# Fitting a minibinder to a staphylococcal acetyltransferase

This site on the putative maltose O-acetyltransferase from Staphylococcus posed a mixed chemical problem. Aromatic and aliphatic side chains lay among charged residues and exposed backbone, so a binder had to cover greasy surface without leaving polar groups short of partners. All structures and binding outcomes here were computed, with no experimental backing.

Target sequence: MKKEFDPQHGFYYNPQDDELIAARRQAHIFRTQINNADSIDKRHAIVKDVFAHTSESFYIEPTIYFDYGTNISVGDNFYVNANSTWLDAATITIGNNVKIGPNVQLITINHPLDPDERRTGIEYAAPIVVEDDVWIGAGVIILPGITIGQGATIAAGSIVTKNVPARTVVGGNPAKMIKQL

Starting 75-residue minibinder: MREKELTAAEFIKYLRRAYEKAIRAMLRRSRKRGESERAIRRKEAVIEAFEKAHIRYAREYAEDDDDGDFVVRED

The binder's second helix ran across the site, while its first helix and two strands gathered around the target's N-terminal segment. Each variant was made from the best design so far, called the parent. Mutations always refer to the binder.

Variant 1. When A49->I/Y61->W was introduced, the prediction was looser binding. In the parent, binder A49 lay against target E19 and L20, and binder Y61 hydrogen-bonded to the backbone of target M1. Both replacements were bulkier and may have crowded the interface, but the variant could not be placed reliably, and neither mutation could be singled out.

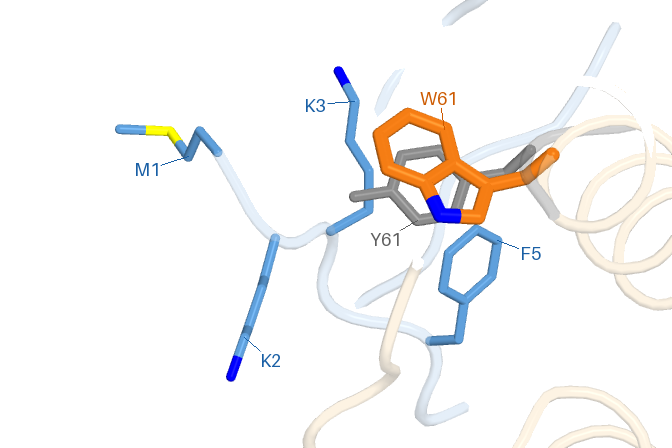
Y61->W overlaid on the parent's pose near target M1, K2, K3 and F5, with the old side chain gray, the new one orange and target residues blue. In every panel, a dashed line is a polar contact in that particular model; the description keeps to bonds found in a majority of the models.

Variant 2. The A49->L/F70->H/V72->I variant was predicted to bind less avidly than the parent. Binder F70, on the second strand, had rested on target F5. No dependable model emerged, although another loss involving a larger residue 49 hinted at limited room there.

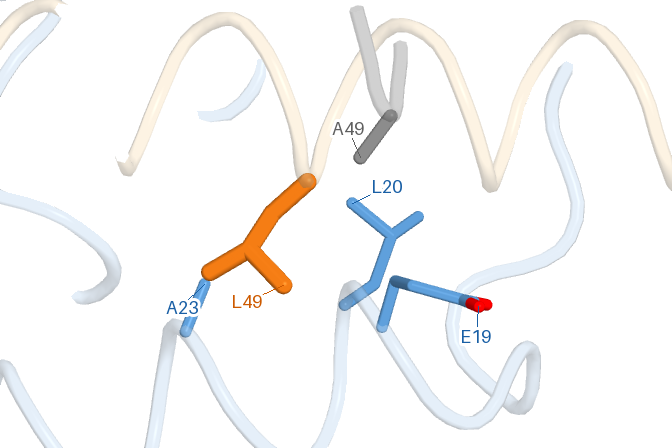
A49->L beside target E19, L20 and A23.

Variant 3. The computed call for R42->Y was that binding was sharply up. On the second helix, arginine had leaned on target F30. Tyrosine kept that contact, added target Q26, A27 and T70, and hydrogen-bonded to the backbone of target Y68. A ring with a polar tip apparently suited this partly greasy recess. This variant became the parent.

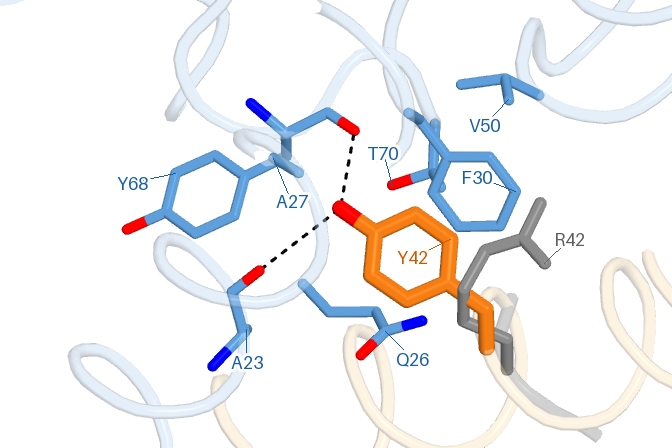
R42->Y among target Q26, A27, F30, Y68 and T70.

Variant 4. Introduced into the parent, R33->A/K43->A/D69->L produced a large loss in predicted binding. Binder R33 had hydrogen-bonded to the backbone of target K48, and binder K43 to that of target D49 and F51. The alanines lost these bonds, while binder residue 69 stayed peripheral. The missing donors were a plausible cause, though this variant could not separate the mutations.

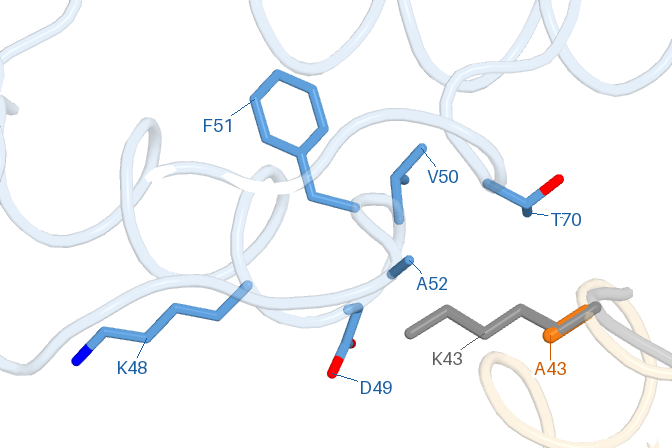
K43->A near target D49, V50, F51 and T70.

Variant 5. With M1->R/F50->R, the binder's modelled hold loosened. Binder F50 had nestled among target F11, Y13, L20, Y68 and A89. Arginine kept only target F11 and A89, and its new bond to the latter's backbone probably could not repay placing a charge in a hydrophobic pocket. Binder residue 1 made little contact in either form.

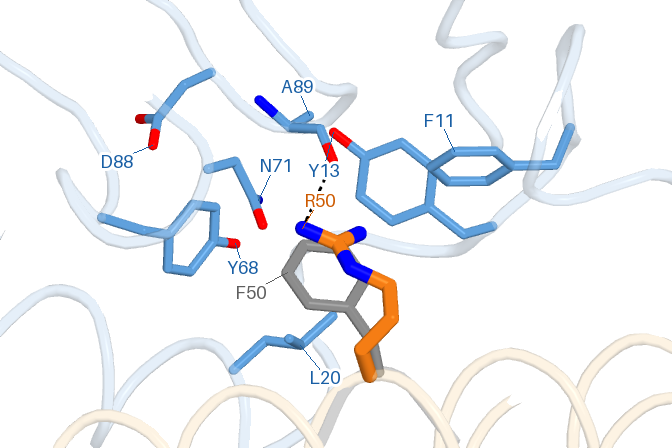
F50->R among target F11, Y13, L20, Y68 and A89.

Variant 6. Introducing R33->W/V71->Y gave much looser predicted binding. Binder V71 had paired its backbone with target K3 and F5, and binder R33 had bonded to the backbone of target K48. Either large ring might have disrupted its surroundings, but there was no trustworthy pose to inspect.

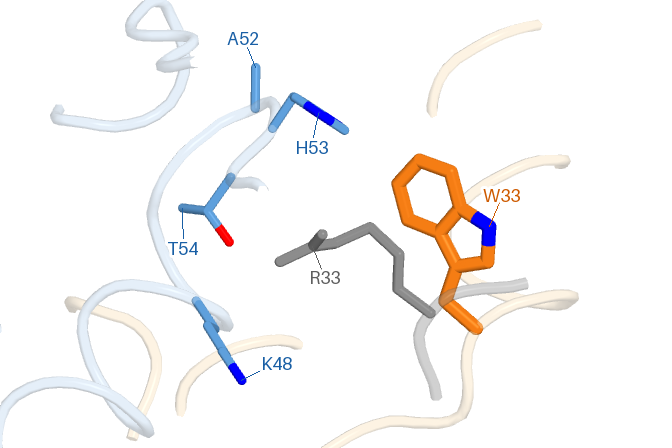
R33->W overlaid on the parent's pose near target K48, A52, H53 and T54.

Variant 7. The A53->S/H54->Q variant was expected to bind more avidly than the parent. On the second helix, A53 had simply touched target D17 and L20, whereas serine hydrogen-bonded to target D17 and the backbone of target N14. Binder Q54 kept histidine's contact with target F11 but lost target F5. Satisfying polar groups with a small hydroxyl may have helped, though neither mutation was tested alone. Both were carried forward.

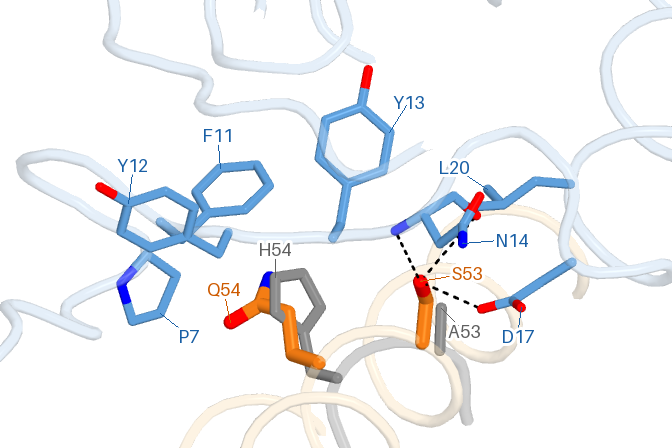
A53->S/H54->Q near target F11, N14, D17 and L20.

Variant 8. For Y42->I, predicted binding was down. Isoleucine still touched target Q26 and F30, but gave up packing against target A23, A27 and T70, along with tyrosine's bonds to the backbone of target A23 and Y68. Hydrophobicity alone seemed a poor substitute for reach and a hydroxyl.

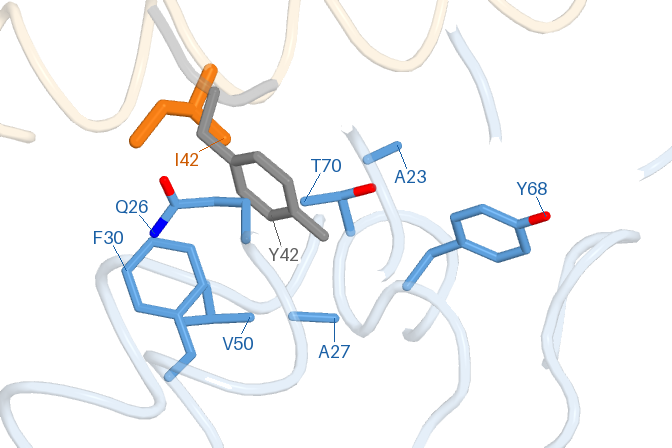
Y42->I among target A23, Q26, F30, Y68 and T70.

Variant 9. Placed in the parent, R33->W produced a large loss in computed binding. This first-helix arginine had bonded to the backbone of target A52, and the variant had no reliable placement. Tryptophan alone was therefore enough to do harm, perhaps because a rigid ring could not mimic a long, flexible donor.

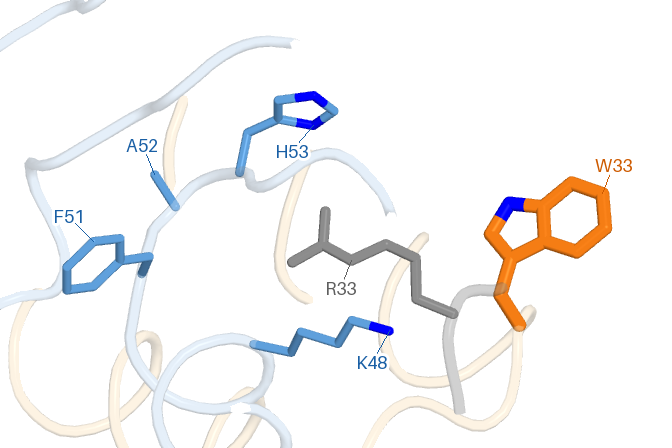
R33->W overlaid on the parent's pose near target K48, F51, A52 and H53.

Variant 10. With E5->M/S53->A/R73->Q, the predicted hold loosened greatly. Binder E5 and R73 had formed salt bridges with target K2 and E4, respectively, and binder S53 had bonded to target N14 and D17. Removing these charges and the hydroxyl together probably cost too much, but the model was too uncertain to apportion the damage.

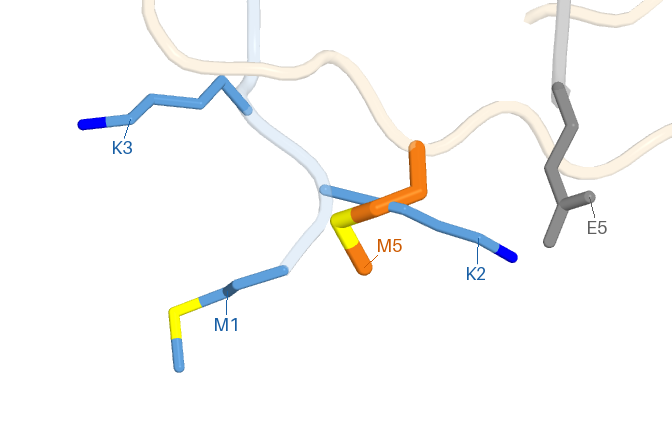
E5->M overlaid on the parent's pose near target M1, K2 and K3.

Variant 11. When K43->A was introduced alone, the prediction was far looser binding. Lysine had laid its chain against target V50 and T70 and bonded to the backbone of target D49 and F51. Alanine merely grazed target T70. Lysine's hydrocarbon stem and charged tip thus seemed well matched to this spot, and their removal could account for much of the loss in variant 4.

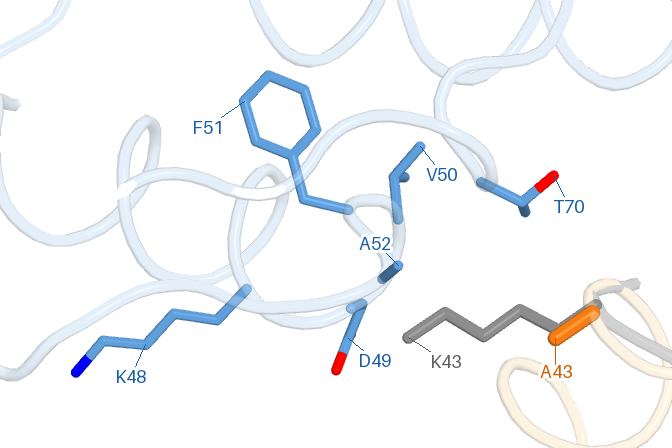
K43->A beside target D49, V50, F51 and T70.

Variant 12. The A18->W/D69->L/V72->I variant was predicted to bind more avidly than the parent. On the first helix, tryptophan reached target P7 and Q8, where alanine had made no lasting contact. Binder residue 69, previously peripheral, now paired its backbone with target M1 and K3, while binder I72 only brushed the surface. Ring stacking on proline or longer strand pairing could explain the gain. All three mutations were kept.

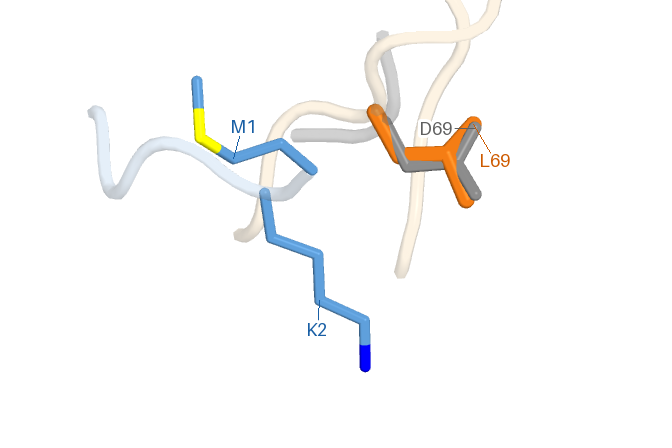
D69->L beside target M1 and K2.

Variant 13. The computed call for F11->M was that binding was up. Both side chains rested on target F5 from the first helix. Elsewhere, binder F70, I72 and D75 gained contacts with target K3, D6 and Q8, respectively, so flexible methionine may have let the neighboring strand settle closer. This variant became the parent.

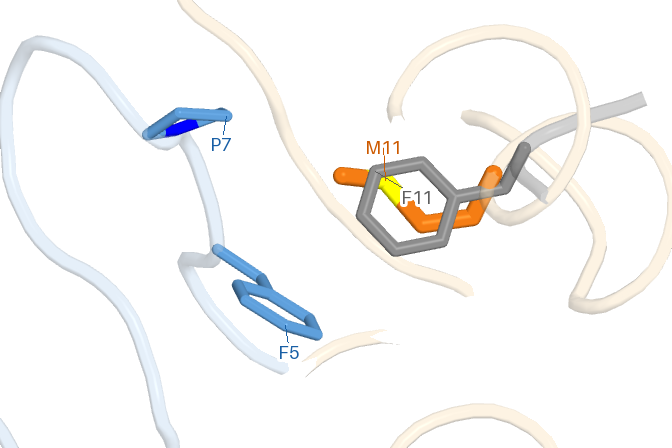
F11->M beside target F5 and P7.

Variant 14. Introduced into the parent, K43->V/Y57->L/L69->I produced a loss in predicted binding. Valine touched target T70 but lacked lysine's bonds to the target backbone. Binder L57 retained hydrophobic contacts but lost tyrosine's bond to target K3, and binder I69 preserved the strand pairing. The lost hydrogen bonds were the likeliest explanation, with each mutation's share unresolved.

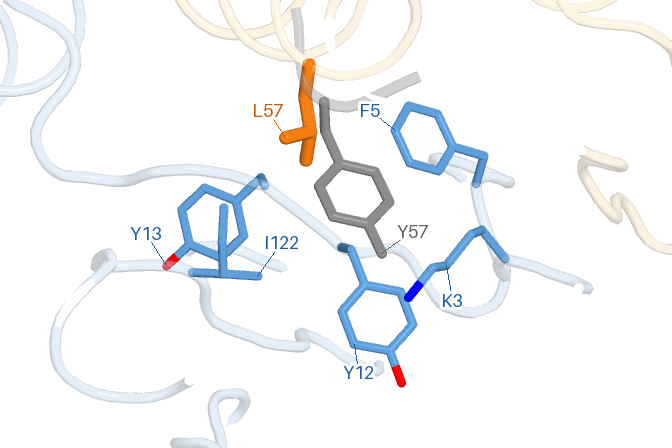
Y57->L among target K3, F5, Y12, Y13 and I122.

Variant 15. With V71->I, the modelled hold was essentially unchanged. Isoleucine kept the contact with target K2 and the backbone pairing with target K3 and F5, and also touched target E4. Either beta-branched residue seemed to suit this strand, and the parent was retained.

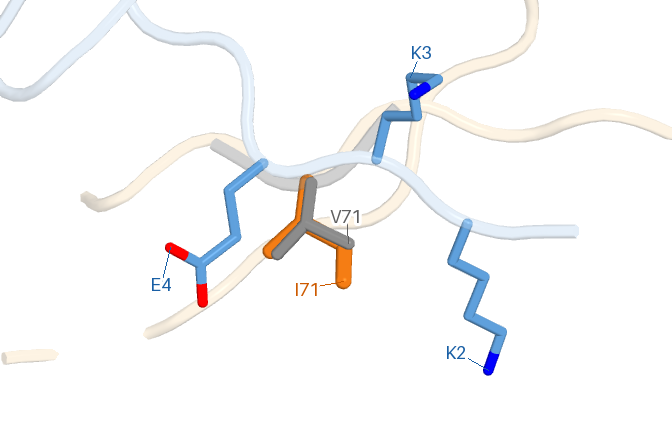
V71->I beside target K2, K3 and E4.

Variant 16. Introducing E35->K left predicted binding steady. This binder loop residue still lay against target D49 and now bonded to the backbone of target K48, F51 and A52. However, binder R33 lost its bond to target K48, suggesting that one donor had displaced another. The mutation was not kept.

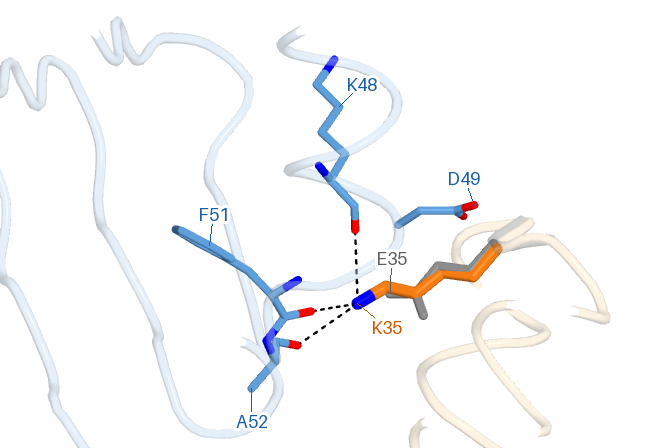
E35->K near target K48, D49, F51 and A52.

Variant 17. The E35->K/K52->S variant was expected to bind about as well as the parent. Binder K35 repeated its backbone bonds, again as binder R33 let go of target K48. Shortening binder K52 nearly removed its contact with target E19, apparently at little cost. The parent stood.

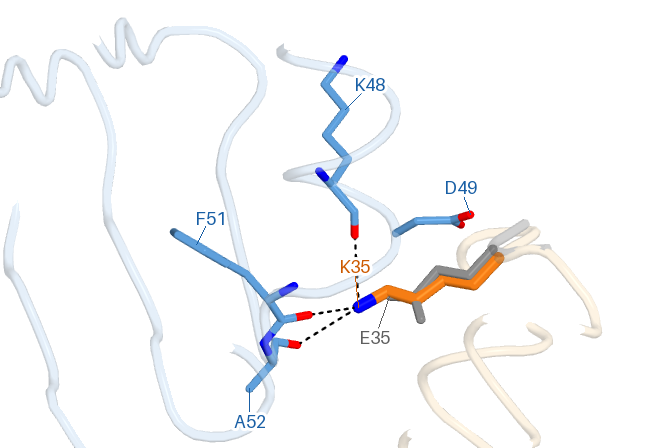
E35->K beside target K48, D49, F51 and A52.

The best design was variant 13, which carried F11->M/A18->W/R42->Y/A53->S/H54->Q/D69->L/V72->I. Its interface was modelled with confidence, and it was predicted to bind far better than the start.

Final sequence: MREKELTAAEMIKYLRRWYEKAIRAMLRRSRKRGESERAIRYKEAVIEAFEKSQIRYAREYAEDDDDGLFVIRED

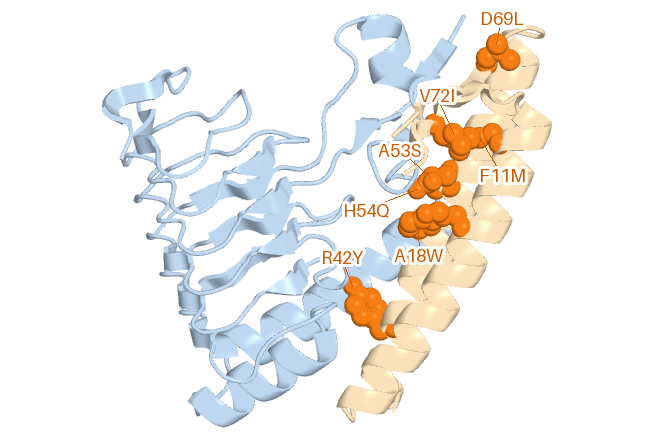
The final complex, with the target pale blue, the binder pale orange and side chains that differ from the start as orange spheres.

The predictions favored a binder whose second helix combined packing with hydrogen bonds to the target's backbone. Tyrosine at binder position 42 and lysine at 43 had the clearest support, along with methionine over phenylalanine at 11 on the first helix. Evidence from combined mutations also favored phenylalanine at 50, a small residue at 49, serine and glutamine at 53 and 54, tryptophan at 18, and a strand through 69 to 71 paired with the target's N-terminus, with valine or isoleucine serving equally at 71.

The predictions argued against tryptophan at binder position 33 and short nonpolar residues at 42 or 43. More tentatively, they disfavored charge at 50, bulk at 49 or 71, and stripping the strands of their charged partners for the target. Extra hydrogen bonds from position 35, to backbone that neighboring binder residues already served, brought no predicted benefit.